# Minibinder variants against a Devosiaceae cholesterol transport system auxiliary component

Target sequence (possibly one domain of the protein): MNKTRRAFLAAGASGLALTLAGCFGGRPPITFDLDSVNHSPLSRRSSRVVVITLPKTVQTFDSQRVVVREPGNILSYLPEAQWSDTLPRLVQTRMLQTFESSNFPNIGRPDDQLAVDVTLATEIRAFEIDVARGNIATVTMNAKLVDERRGRIFASKSFTAERAATMSPTAAPIAALDEALQDVMSQILVWTARTA

Starting binder: QSFLERALRGGPAAVDNYDIYLWVLVGNHREQRGRRLSPERRRAYESRLRAFERARERLERDRERGADRDVYLATLREINRLARELLAQ

The two are predicted to dock like this:
């Protein structure tokens, strides 16, 4: 990933407004991306049309801020860092890319005007650095498969991954979250391919 | 037992964990205090912030090279003192 592209995105984002409000002795926030997974081609190929909806979440995770869990269940933010989009939108995009790169044949968004067979509805339950547990990056997502013809949930599962954040430079907690997300997306992909 | 006391009695991982916590505290304080300080207070805050950042960089280097416990605990105490001074602004 090119550092220059991230710098341009940071200059154009709402992070500039926050930086101006806190310019004394501070650095502007760095905008971080999240990666999709280049998963091996799936052995099972579903003919069903699947759409991935915007992940649901609570207000804490519905922003560009990188969430930190402190002792006493206090939630705060990773300084000088932001996501490239709101977290739910970024995650939706990376899941779509992950499914597409694995040759999942009929994947799309709700707005793609498809005749939808199955909705993959997800919820972000945790997307945080837990300093109270020794700097653990935790990603937890619930996923549901909805039969659109019958209007019924026919499968539901929780997926979690954790990664220790190392004592490396400023980007280490972000890299740990990125790796944990990639793990969760891979799990959701395989589960959806088998179940849908 | 305080989070600091656990770090001071713990190994390198506990020290690193507390260091990250201080960085989060100071960073959030900077964002909240980005409104108004006098020019003198701002310069003092910025000077102390640079010292805080340098001390954190020193801790990282000490950890990478496997420095003795006494060395990195002394650095952690310095980081904590600087953080508390910043948070008091």

All structures and effects on binding described here were predicted by computer rather than measured.

1. Phenylalanine in place of the binder's Tyr21, with glutamine in place of Tyr45, was predicted to diminish binding sharply. Tyr21, on helix 2, had rested against target Glu70, Pro71 and Val131, while Tyr45 had no persistent contact. The variant could not be placed reliably on the target, and the starting design remained the incumbent.

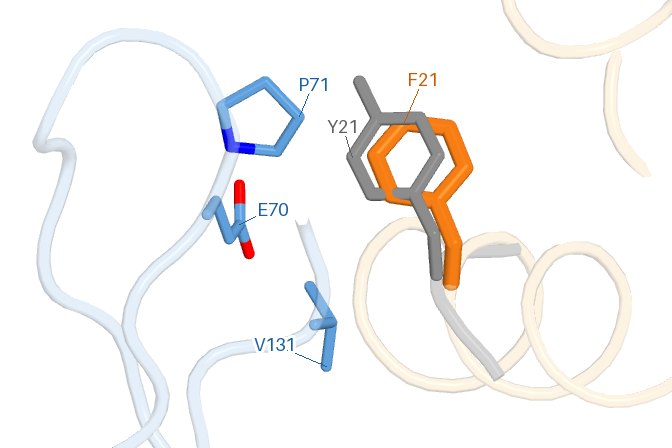
Phenylalanine (orange) in place of Tyr21 (gray), with target Glu70, Pro71 and Val131 (blue). Throughout, dashed lines are the polar contacts of just the one model drawn; the discussion ignores those that don't recur across predictions.

2. Phenylalanine in place of Ile20 and leucine in place of Arg35, both on helix 2, were predicted to boost binding and were kept. Ile20 had touched only target Asn135, whereas the ring also reached Leu78, Val131 and Pro173, plausibly covering this nonpolar patch better. Position 35 stayed out of contact. The binder shifted, and its Arg30 lost a backbone hydrogen bond to target Gly25.

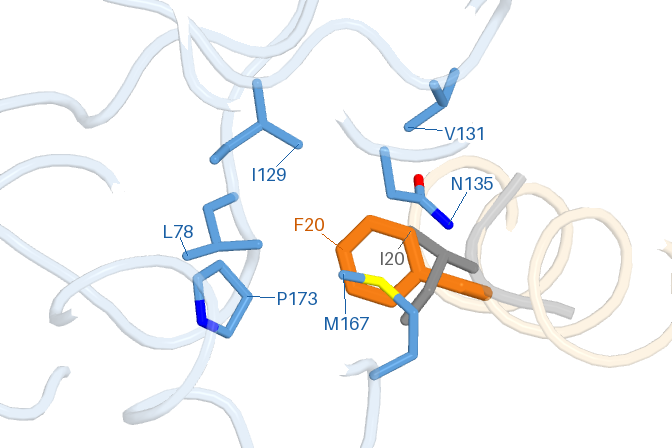
Phenylalanine in place of Ile20, with target Leu78, Val131, Asn135 and Pro173.

3. With arginine in place of Phe3 and glutamate in place of Gln32, predicted binding was essentially unchanged, and the incumbent stayed. Either side chain at position 3, on helix 1, lay against target Pro71, and neither at position 32 engaged the target. Binder Tyr21 lost contact with target Glu70.

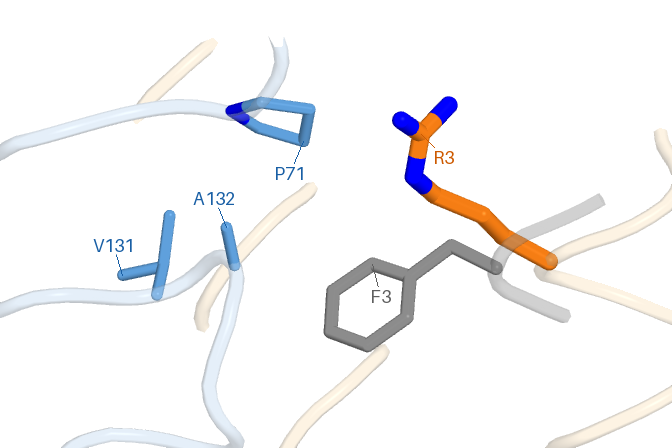
Arginine in place of Phe3, with target Pro71, Val131 and Ala132.

4. Glutamate in place of Gln32, now with glutamine in place of Arg84, was predicted to boost binding, giving a new incumbent. The binder moved and became more negative, but neither position touched the target consistently before or after, so the contacts did not explain the gain.

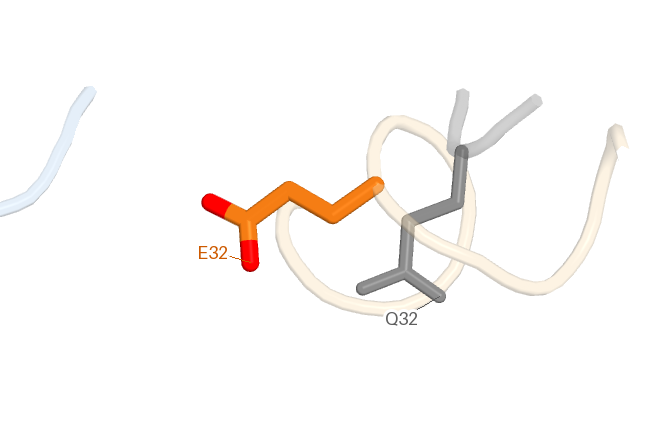
Glutamate in place of Gln32, with no target residue near enough to show.

5. Leucine in place of Phe52 and aspartate in place of Glu60, both on helix 3, left predicted binding about level and were dropped. Position 52 stayed out of contact, and the shorter aspartate gave up a glancing touch on target Ser168. Binder Phe20 gained contact with target Ile129.

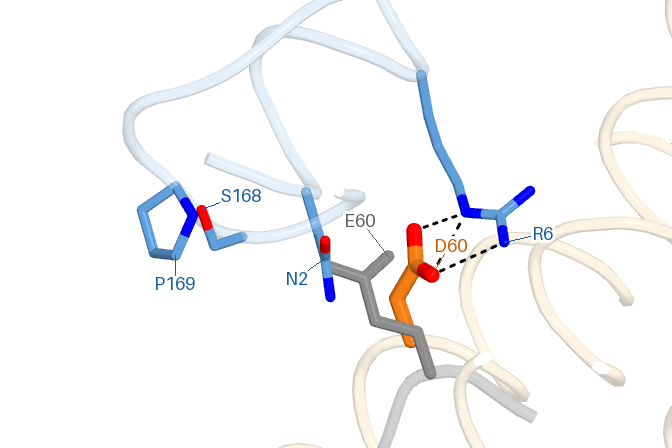
Aspartate in place of Glu60, with target Ser168 and Pro169.

6. A variant with tryptophan in place of Phe3 and methionine in place of Glu31 was predicted to diminish binding. Tryptophan preserved the contacts with target Pro71 and Val131. Uncharged methionine lost Glu31's salt bridge to target Arg65 and its hydrogen bond to the target's Glu80 backbone, which seemed the likelier cost.

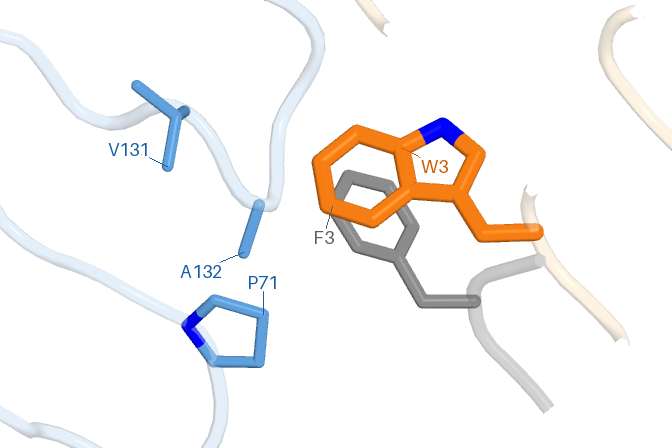
Tryptophan in place of Phe3, with target Pro71, Val131 and Ala132.

7. Isoleucine in place of Phe20, together with arginine in place of Glu31, was predicted to diminish binding greatly. Isoleucine only grazed target Val131 and Asn135, where the ring had also covered Leu78, Met167 and Pro173. Arginine replaced the salt bridge with a positive charge beside target Arg65. Lost packing and repulsion may both have contributed.

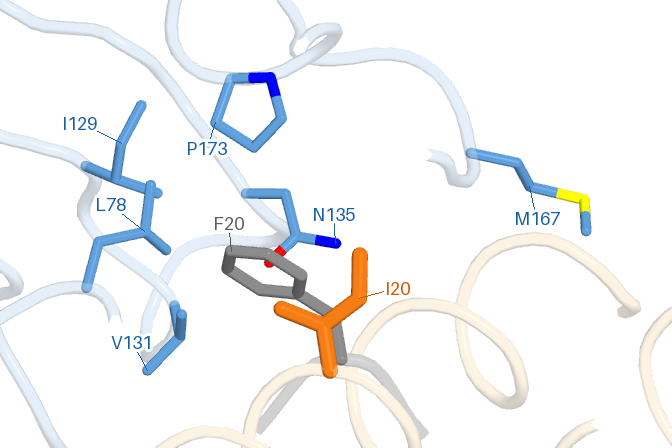
Isoleucine in place of Phe20, with target Leu78, Val131, Met167 and Pro173.

8. Alanine in place of Arg9 and tyrosine in place of Trp23 were predicted to boost binding, and this variant became the incumbent. Trp23, on helix 2, had leaned on target Leu78 and Pro79. Tyrosine kept the Pro79 contact and hydrogen-bonded to that residue's backbone, while a shift brought binder Phe20 against target Ile129. Both gains may have helped, although the effect of Ala9, which made no lasting contact, was not separated out.

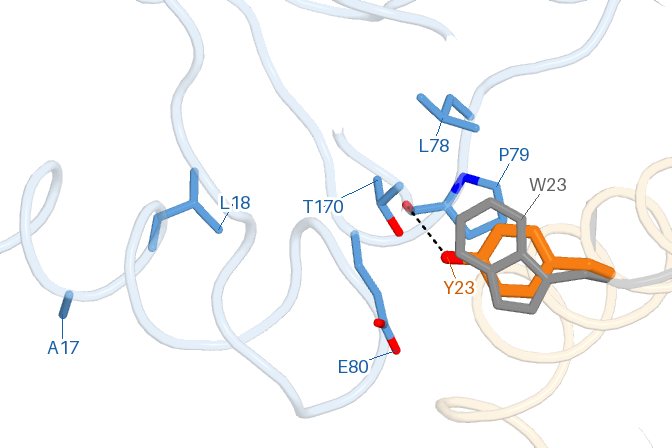
Tyrosine in place of Trp23, with target Leu78, Pro79 and Glu80.

9. Predicted binding diminished with methionine in place of Tyr21 and phenylalanine in place of Arg30. Methionine held on to target Pro71 and Val131 but lost Glu70. Arg30 had formed a salt bridge with target Glu80, despite lying near target Arg27, whereas phenylalanine settled against target Phe24 and Gly25. The new contacts apparently did not make up for those lost.

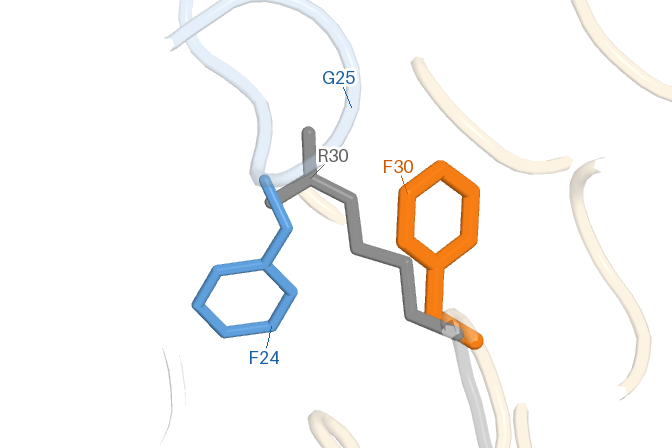
Phenylalanine in place of Arg30, with target Phe24 and Gly25 and the old binder overlaid on the new pose.

10. Combining arginine in place of Phe3 with histidine in place of Tyr23 was predicted to diminish binding severely. Arginine retained target Pro71 but lost Val131. Histidine, shorter than tyrosine, still touched target Pro79 but made no hydrogen bond to its backbone. Binder Asn17, Phe20 and Tyr21 each lost a contact too, suggesting a wider loosening.

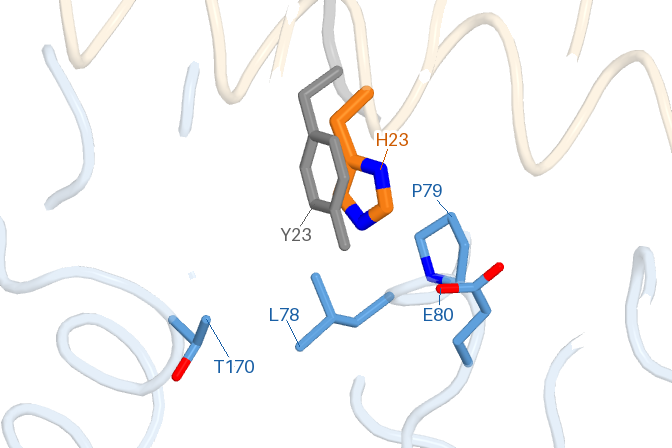
Histidine in place of Tyr23, with target Leu78, Pro79 and Glu80.

11. Valine in place of Tyr23 and tyrosine in place of Arg30 were predicted to diminish binding. Small, nonpolar valine lost the backbone hydrogen bond and merely brushed target Phe24 and Pro79. Position 30 again traded its salt bridge with target Glu80 for contact with Phe24 and Gly25. Either loss could have mattered.

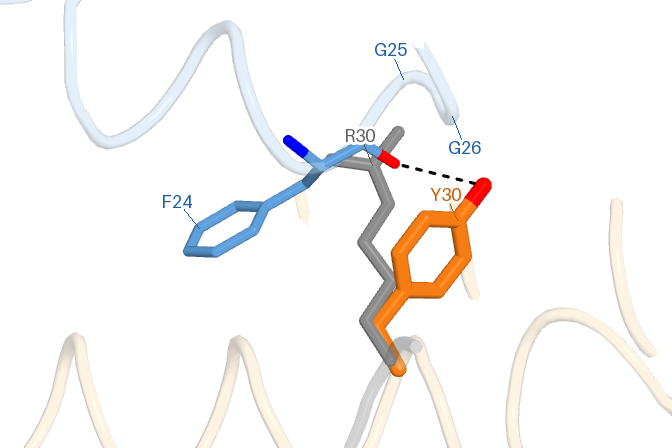
Tyrosine in place of Arg30, with target Phe24, Gly25 and Gly26 and the old binder overlaid on the new pose.

12. With glutamate in place of Asn17 and tryptophan in place of Phe20, predicted binding diminished steeply. Glutamate still hydrogen-bonded to target Asn135, but lost Gly134 and the bond to the Val131 backbone, perhaps because it lacks asparagine's donor group. Tryptophan kept phenylalanine's partners and added target Val68 and Thr170, including a backbone hydrogen bond to the latter. A wider footprint thus did not ensure a better variant.

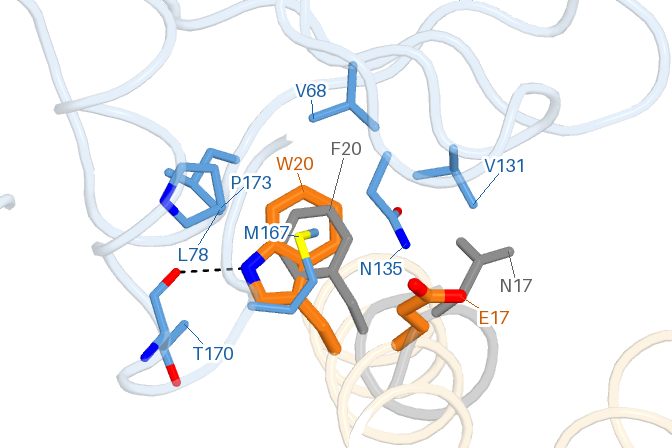
Tryptophan in place of Phe20 and glutamate in place of Asn17, with target Val68, Val131, Asn135 and Thr170.

13. Methionine in place of Phe3, paired with arginine in place of Glu31, was predicted to diminish binding. Methionine reached target Pro71 but no longer Val131. As in variant 7, arginine put a like charge near target Arg65 where a salt bridge had been, consistent with a preference for an acidic side chain there.

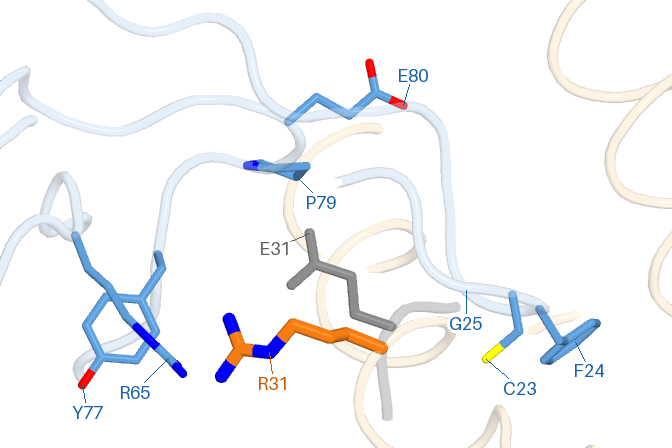
Arginine in place of Glu31, with target Arg65, Tyr77 and Glu80.

14. Alanine in place of Asn17 and arginine in place of Glu60 were predicted to diminish binding. Alanine still touched target Gly134 but forfeited the hydrogen bonds to Val131 and Asn135. Arginine lost Glu60's hydrogen bond to target Ser168 and only skimmed Pro169. The missing polar contacts were a plausible cause.

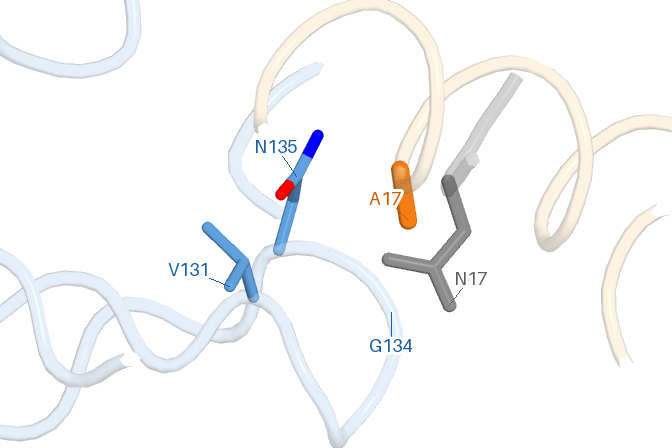
Alanine in place of Asn17, with target Val131, Gly134 and Asn135.

15. A variant carrying leucine in place of Phe20 and tryptophan in place of Asn28 was predicted to diminish binding greatly. It removed both the ring on the nonpolar patch and the small amide that had hydrogen-bonded to the backbone of target Tyr77. No dependable bound arrangement emerged, so the new contacts were unknown.

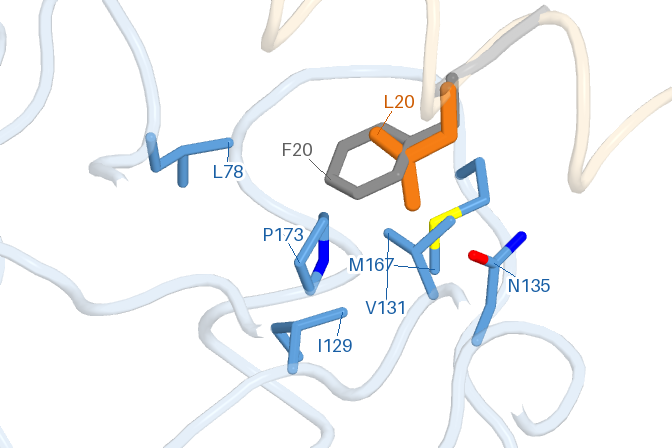
Leucine in place of Phe20, overlaid on the earlier design's pose, with target Leu78, Ile129, Val131 and Pro173.

16. Lysine in place of Leu25 and glutamine in place of Glu53 made little difference to predicted binding, and the incumbent stood. Lysine formed a salt bridge with target Glu70, which leucine had scarcely reached, while glutamine gave up one with target Arg27. The two effects may have cancelled.

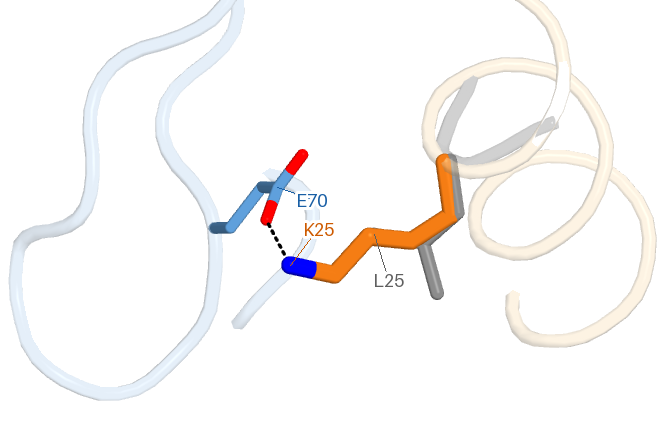
Lysine in place of Leu25, with target Glu70.

17. Glutamate in place of Asp16 and histidine in place of Asn28 were predicted to diminish binding sharply. The longer glutamate lay against target Met167, which aspartate had only grazed. Histidine lost the hydrogen bond to the target's Tyr77 backbone and hardly met Ser76 and Pro79, suggesting that a ring fitted poorly there.

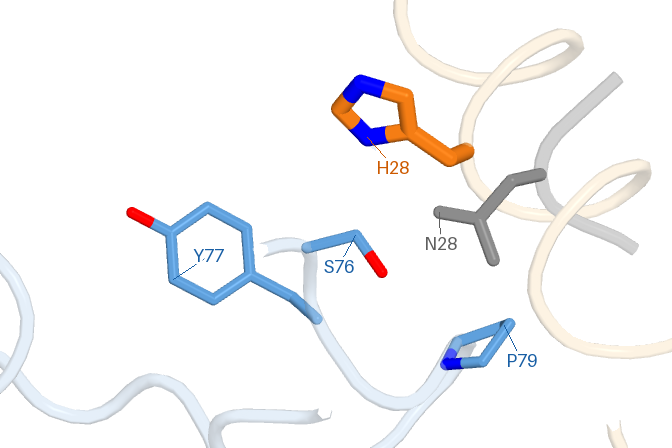
Histidine in place of Asn28, with target Ser76, Tyr77 and Pro79.

The best design overall was variant 8: QSFLERALAGGPAAVDNYDFYLYVLVGNHREERGLRLSPERRRAYESRLRAFERARERLERDRERGADRDVYLATLREINRLAQELLAQ

It carried Ala9, Phe20, Tyr23, Glu32, Leu35 and Gln84, which together were predicted to boost binding greatly over the start, with a confidently modelled interface.

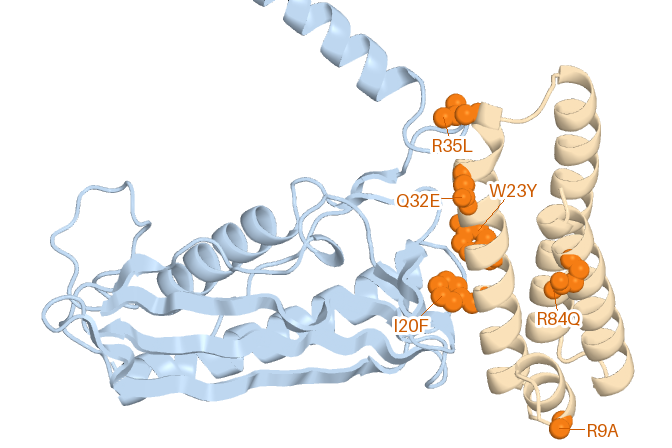
The final complex, with the target pale blue, the binder pale orange and side chains that differ from the start as orange spheres.

The predictions favored an interface carried by binder helix 2, although paired substitutions left each position's preference an inference. For packing, they favored phenylalanine at position 20 against target Leu78, Ile129, Val131, Met167 and Pro173, with binder Phe3 and Tyr21 over target Pro71 and Val131. Binder Val24, never varied, met target Val68.

For polar contacts, they favored side chains able to hydrogen-bond to the target's backbone: asparagine at 17 for Val131, tyrosine at 23 for Pro79 and asparagine at 28 for Tyr77. They also favored complementary charges, with binder Arg30 facing target Glu80 and binder Glu31 facing target Arg65. Variants were disfavored when they removed those hydrogen bonds, put an aliphatic residue or tryptophan at 20, placed an aromatic ring at 30, or neutralized or reversed the charge at 31.